# Designing a minibinder against NusB

The target was the transcription antitermination protein NusB from a Chloroflexota bacterium: MLLSPTYLPKDCMPTKARLKPRTLAVRVLYELSQTDHTIDAVLANHFAYPRLSDTDDDDDGSGVVSPQHQEFIRTLVTAALNNRHTLDALIIDLAPNVPLSDMPLLQRVVLQLAIAEMRYMGQGRGDYKLIINAAVEITRAYVGDTPARFVNGVLGTVALRYPESRNPSAR

The starting design was a 72-residue minibinder: MKRQYKIFLKFAKDMLHRYKKSPSKDPESLKEFLEELIEIAKSNFPEDREEILKELEKLAKEFYEELEKKNQ

Modelled complex:
């Protein structure tokens, strides 16, 4: 069996099982936002040195990143980087009372990745709910409850403004 | 035992460990990282703030000691 059977029942699986590749994408983009490292170097480091302490709280336990998750993470982080200016402009528009410089970088990175997945990856035609839930859970874990509610509100507005039929134009 | 701040501290330790392994680590970027973690702890984990700040201070001290060795 070369292809692992998926956890097809979304409503039967713990939310944390869907968090792993997106949580790692957050860590990768955070490092890229704080350093002059290349995306290839950062990804190689994160894939070669799994997080030991985080695996105690996950079912996956191992920290090993499957080739499918590696490709997903690379695609997602690349989409966020290639569209960073547009993503930041949208965050500013959706959160006019919070200057971007006052927003914790962790929170901004979560928003950038979630919006990039919703807008640019094409696979999310159906259900933004999984993307939003992951972003909220990651924010709650790393930044706190109040920021998590803020992220939920912003991403809810993105989902309403850009329904399932995404416009593929750069704008 | 499993508090939200433990998850936050695990993230901080992991990122600091990766920053230490980077040959081009900019001290100013790491200072900004630590300052952000301190602000998050002050604002969003009020029940455990003193404990979190003590742990972050410990991590910062270890990092700056490592930076001084590498800059020689």
């Amino acid at each position: 069996m070369l292809l692992s059977p998926t956890y097809l029942p979304k409503d039967c699986m713990p939310t944390k099982a869907r968090l792993k590749p997106r949580t790692l994408a957050v860590r990768v983009l955070y490092e890229l936002s704080q350093t002059d490292h290349t995306i290839d170097a950062v990804l190689a480091n994160h894939f070669a040195y799994p997080r030991l302490s985080d695996t105690d709280d996950d079912d996956d336990g191992s920290g090993v990143v499957s080739p499918q998750h590696q490709e997903f993470i690379r695609t997602l982080v690349t989409a966020a980087l290639n569209n960073r200016h547009t993503l930041d402009a949208l965050i500013i528009d959706l959160a006019p009372n919070v200057p971007l410089s006052d927003m914790p970088l962790l929170q901004r990175v979560v928003l950038q990745l979630a919006i990039a997945e919703m807008r640019y990856m094409g696979q999310g035609r159906g259900d933004y709910k999984l993307i939003i839930n992951a972003a909220v859970e990651i924010t709650r874990a790393y930044v706190g409850d109040t920021p998590a509610r803020f992220v939920n509100g912003v991403l809810g507005t993105v989902a309403l403004r850009y329904p399932e039929s995404r416009n593929p134009s750069a704008r | 035992m499993k508090r939200q701040y433990k998850i936050f501290l695990k993230f901080a330790k992991d990122m600091l460990h990766r920053y230490k392994k980077s040959p081009s680590k900019d001290p100013e970027s790491l200072k900004e990282f630590l300052e952000e973690l301190i602000e998050i702890a002050k604002s969003n984990f009020p029940e455990d703030r003193e404990e979190i700040l003590k742990e972050l201070e410990k991590l910062a001290k270890e990092f700056y000691e490592e930076l001084e060795k590498k800059n020689q």

The site included the target's helical residues Arg27, Tyr30, Leu106 and Tyr142, bordered by loops carrying His37 and Tyr49 to Arg51. The binder lay across it with two helices. Each round compared one swap with the incumbent, the best design so far. All structures and binding changes were computed, and none was checked by measurement.

## The far ends of the two helices

Round 1 tried N44E in helix 2, and predicted affinity was lower. The binder's Asn44 had rested against the target's Val143 and Pro147. With the longer, charged glutamate, the complex could not be modelled confidently, so the cause remained unclear.

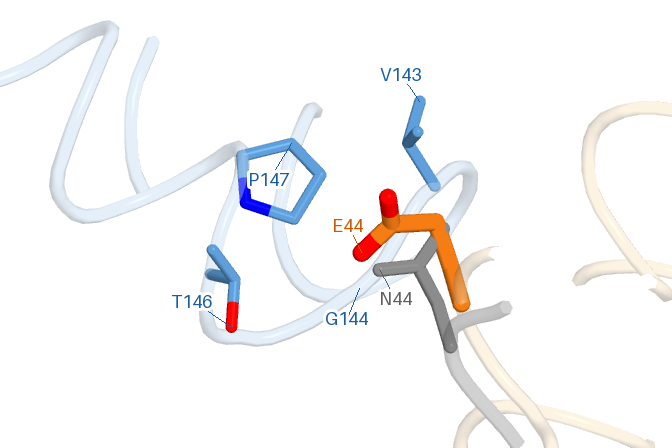
N44E near the target's Val143, Gly144 and Pro147, with the old side chain gray, the new one orange and target residues blue. In every panel, a dashed line is a polar contact in that particular model; some don't hold up in repeat predictions, and the text doesn't count them.

In round 2, H17F in helix 1 left predicted affinity essentially unchanged. Neither histidine nor phenylalanine held a steady contact with the target, so the swap had little to act on.

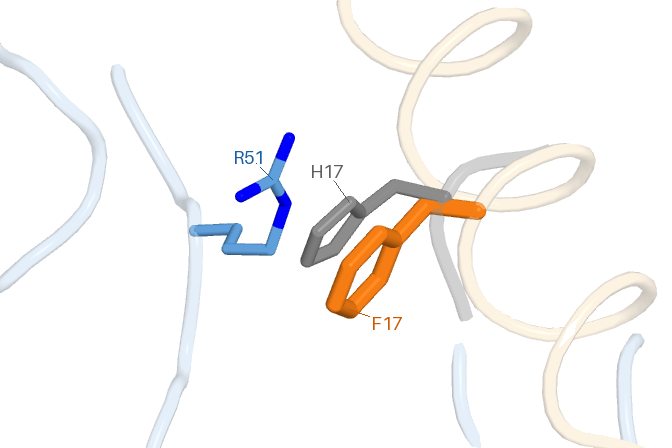
H17F beside the target's Arg51.

Round 3 tested R18K next door, with a predicted loss. The binder's Arg18 had packed against the target's His46 and hydrogen-bonded to Asn45 and the Tyr49 backbone. The lysine variant had no reliable placement. Lysine kept the charge but lacked arginine's flat end group, suggesting that charge alone was insufficient.

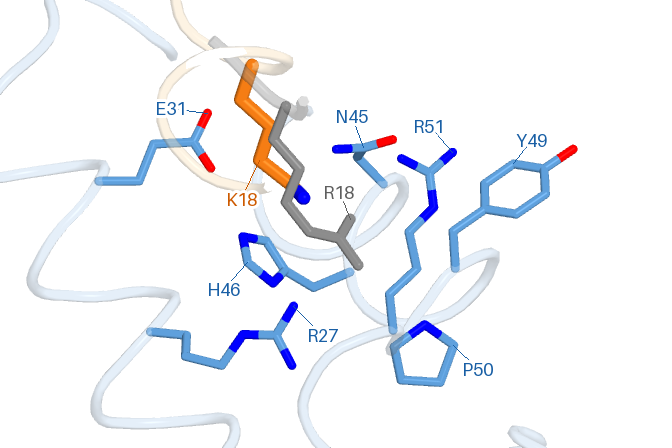
R18K among the target's Asn45, His46 and Tyr49.

With I40W in round 4, predicted affinity was lower. Ile40, in the binder's helix 2, had sat against the target's Pro104 and Val143. Tryptophan may have been too bulky there, although the modelled complex was too uncertain to show it.

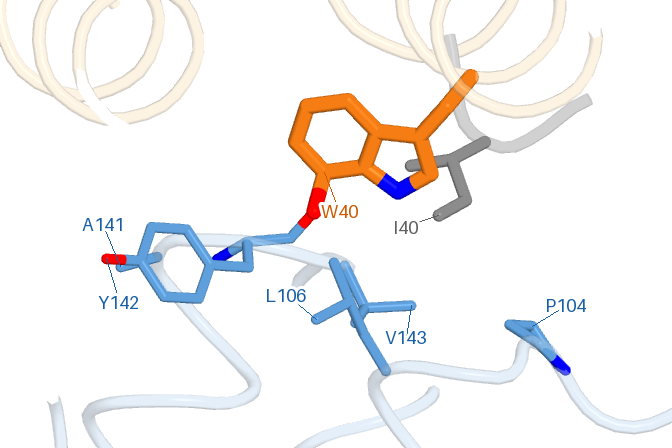
I40W near the target's Pro104, Leu106 and Val143.

## Helix 1 and the target's Tyr49 loop

Round 5 introduced R18Y and brought a large predicted gain. The binder's Tyr18 gave up the hydrogen bond to the target's Asn45 but kept the His46 contact, packed against Tyr49, and hydrogen-bonded to the backbone of Tyr49 and Pro50. Meanwhile, the binder's Asp14 and Met15 reached the target's Arg27, and its Phe11 and Met15 left Tyr30. Taken with the lysine result, this suggested a preference for a flat group able to both pack and hydrogen-bond. The variant became the incumbent.

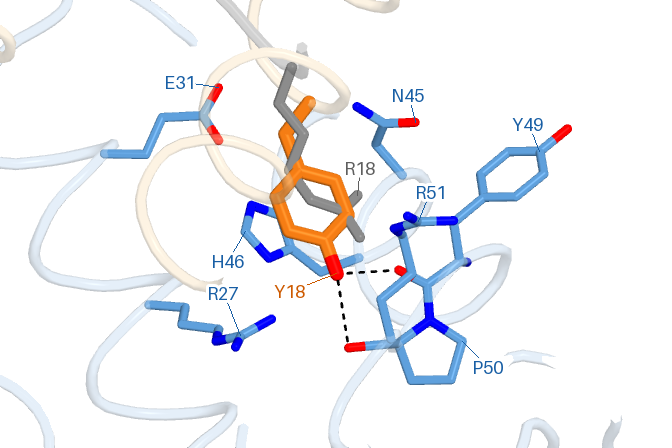
R18Y beside the target's His46, Tyr49 and Pro50.

Round 6 returned to H17F, and predicted affinity was higher. In the Tyr18 design, the binder's His17 already touched the target's Arg51; phenylalanine kept that contact and added Tyr49, though the binder's Tyr18 lost its bond to Pro50. The earlier swap had apparently brought position 17 within reach of the loop, where a nonpolar ring could be useful. Phe17 was carried forward with Tyr18.

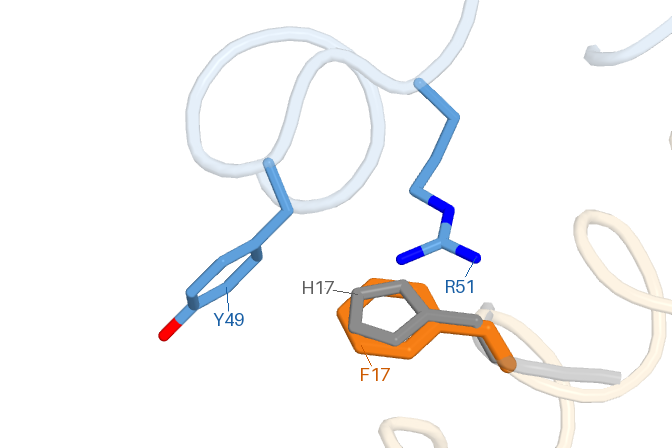
H17F against the target's Tyr49 and Arg51.

## The binder's loops and the body of helix 1

In round 7, F45R, in the loop after helix 2, caused a large predicted loss. Neither side chain steadily touched the target, yet the binder shifted, losing contacts with the target's Arg140, Tyr142 and His37. Direct contacts did not explain this; perhaps Phe45 supported the binder's own fold in a way arginine could not.

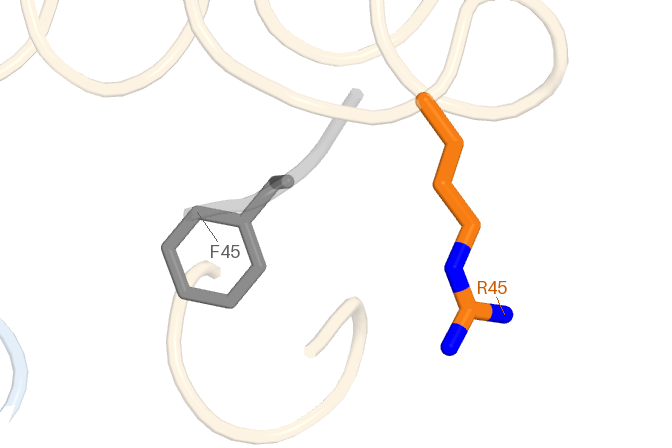
F45R with the old binder laid onto the new pose and no target residue close enough to draw.

Round 8 placed S22D in the loop between the helices, with no clear change in predicted affinity. Like serine, aspartate packed against the target's His37 and hydrogen-bonded to it, so either small polar residue seemed adequate. Ser22 stayed.

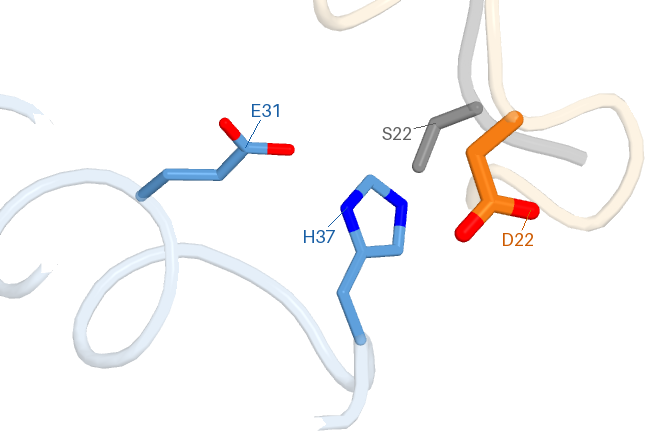
S22D near the target's His37 and Glu31.

K10M, in round 9, was also neutral in the prediction. The binder's Lys10, in helix 1, had hydrogen-bonded to the backbone of the target's Arg51, whereas methionine made no lasting contact. Other hydrogen bonds disappeared too, while helix 2 gained packing on the target's Leu106 and Pro147, which may have compensated. Lys10 was retained.

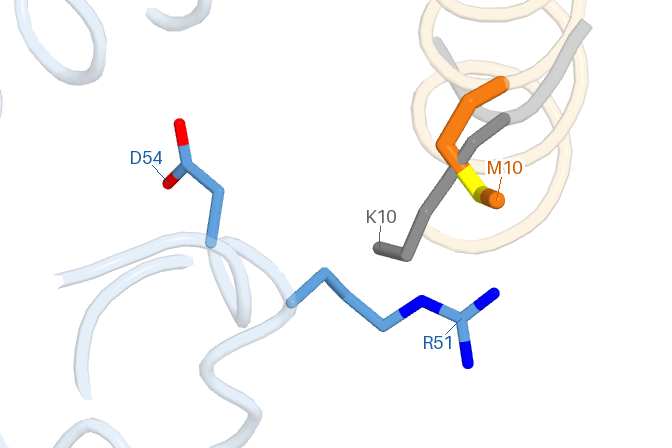
K10M near the target's Arg51 and Asp54.

Round 10 tried F11W, and predicted affinity was lower. At this helix 1 position, both rings packed against the target's Arg27, Tyr30, Leu106 and Tyr142, although the binder's Asn44 lost touch with Gly144 in the variant. The larger ring found no new partners and possibly fitted the pocket less comfortably.

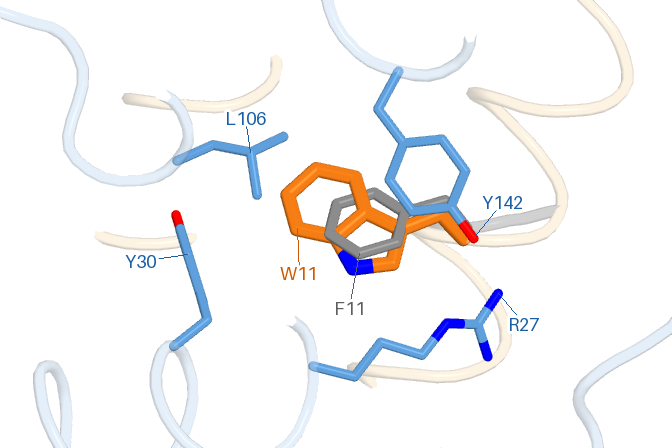
F11W among the target's Arg27, Tyr30, Leu106 and Tyr142.

After S24N in round 11, predicted affinity held level. The binder's loop residue Ser24 had only grazed the target's His37. Asn24 hydrogen-bonded to it through its own backbone, but this brought no evident benefit, and serine remained.

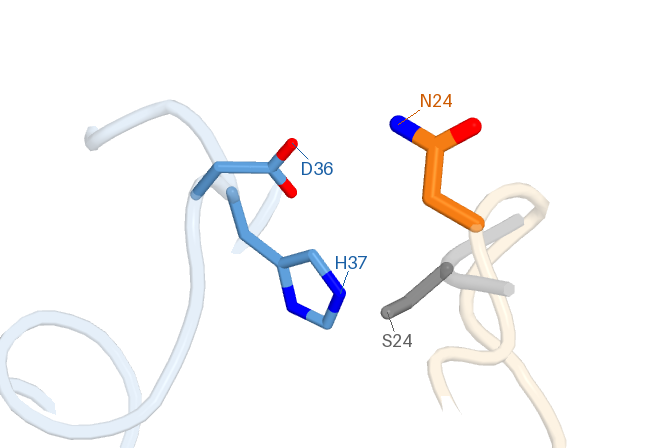
S24N beside the target's Asp36 and His37.

## Helix 2 and the loop leading into it

Round 12 revisited N44E, this time with no clear predicted change. The binder's Asn44 now hydrogen-bonded to the backbone of the target's Val143 and touched Gly144; glutamate instead packed on Val143 and Pro147. The improved helix 1 may have anchored the binder well enough to tolerate a swap that had failed earlier. The incumbent stood.

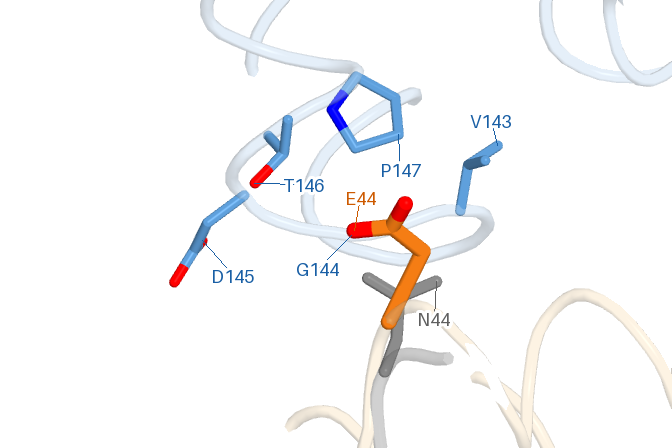
N44E near the target's Val143, Gly144 and Pro147.

In round 13, F33M left predicted affinity about the same, and the swap was not kept. Methionine preserved phenylalanine's packing on the target's Tyr30 and added contact with Gln34, while the binder's Ser29 lost its bond to that glutamine. A flexible nonpolar chain could apparently stand in for the ring.

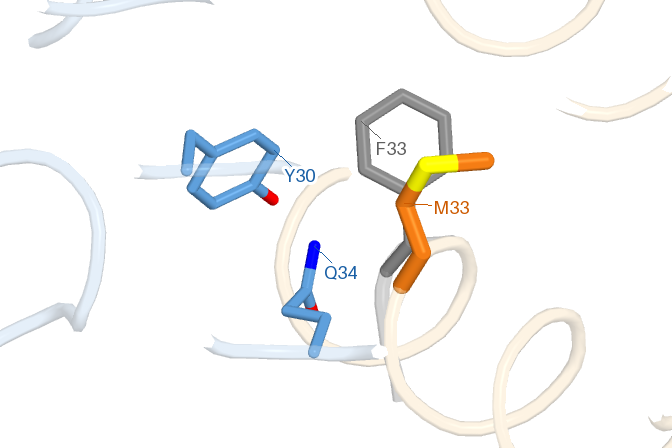
F33M against the target's Tyr30 and Gln34.

Round 14 tested E36N, which gave neither a predicted gain nor a loss. The binder's Glu36 had hydrogen-bonded to the target's Tyr30 and to the backbone of Leu105 and Leu106. The shorter asparagine bonded to Gln34 instead and still touched Leu105. Glutamate stayed, but its network looked replaceable, perhaps helped by new packing along helix 1.

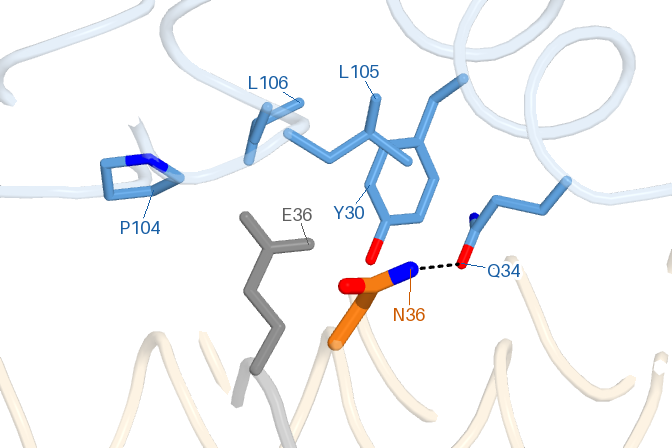
E36N among the target's Tyr30, Gln34, Leu105 and Leu106.

F33N followed in round 15, with a predicted loss. Asparagine touched and hydrogen-bonded to the target's Tyr30 and Gln34, but the binder's Glu36 lost its bond to Leu106, and its Met15 left Arg27. Since methionine had been tolerated, position 33 probably needed nonpolar bulk more than hydrogen bonds.

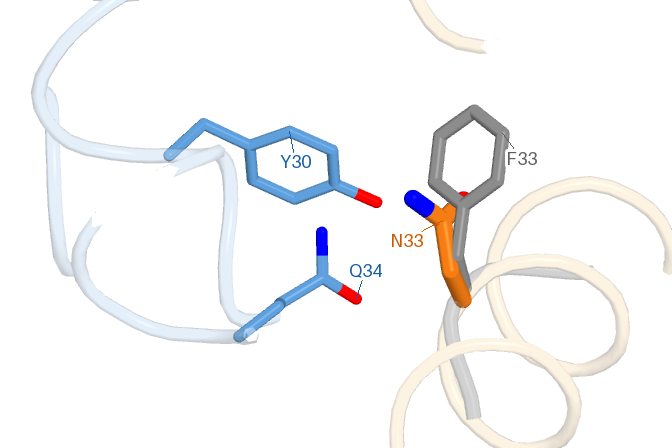
F33N beside the target's Tyr30 and Gln34.

Round 16 made the loop swap K25L, and predicted affinity was higher. The binder's Lys25 had no steady partner, and leucine merely brushed the target's Thr35, while the binder's Lys21 gained packing on Asn45. Such light contacts explained little, though leucine may have helped settle the loop. This variant became the incumbent.

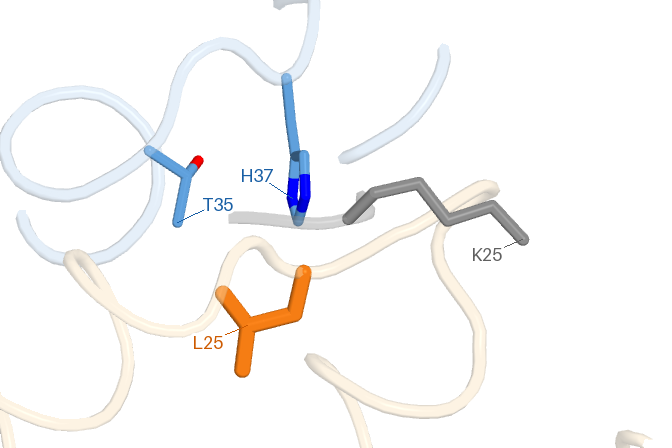
K25L near the target's Thr35 and His37.

## What the target asked of a binder

The best design combined R18Y, H17F and K25L, with a confidently modelled interface and much higher predicted affinity than the start: MKRQYKIFLKFAKDMLFYYKKSPSLDPESLKEFLEELIEIAKSNFPEDREEILKELEKLAKEFYEELEKKNQ

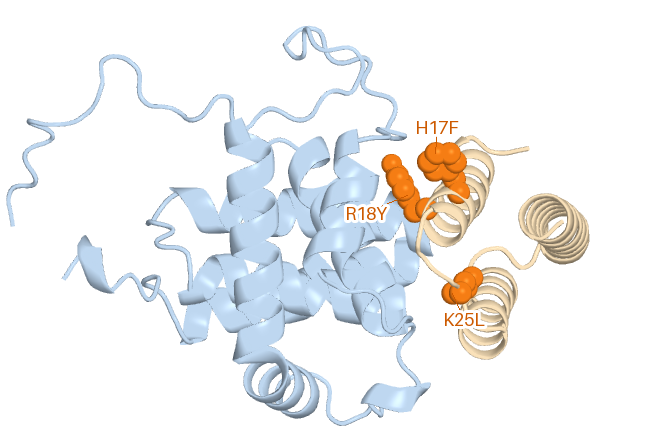
The final complex, with the target pale blue, the binder pale orange and side chains that differ from the start as orange spheres.

The predictions favored aromatic residues against the target's Tyr49 to Arg51 loop: tyrosine at binder position 18, able to pack and bond to the backbone, and then phenylalanine at 17. They also favored phenylalanine at 11, in the pocket lined by the target's Tyr30 and Tyr142, isoleucine at 40 against Val143, nonpolar bulk at 33 against Tyr30, and leucine at 25. The binder's Asp14 formed modelled salt bridges with the target's Arg27 and Arg51, but was never varied.

Binder positions 10, 22, 24 and 36 tolerated the alternatives tried, as did 44 once helix 1 had improved. The predictions argued against tryptophan at 11 or 40, lysine at 18, asparagine at 33 and especially arginine at 45, even though that position made no steady target contact in the later incumbents.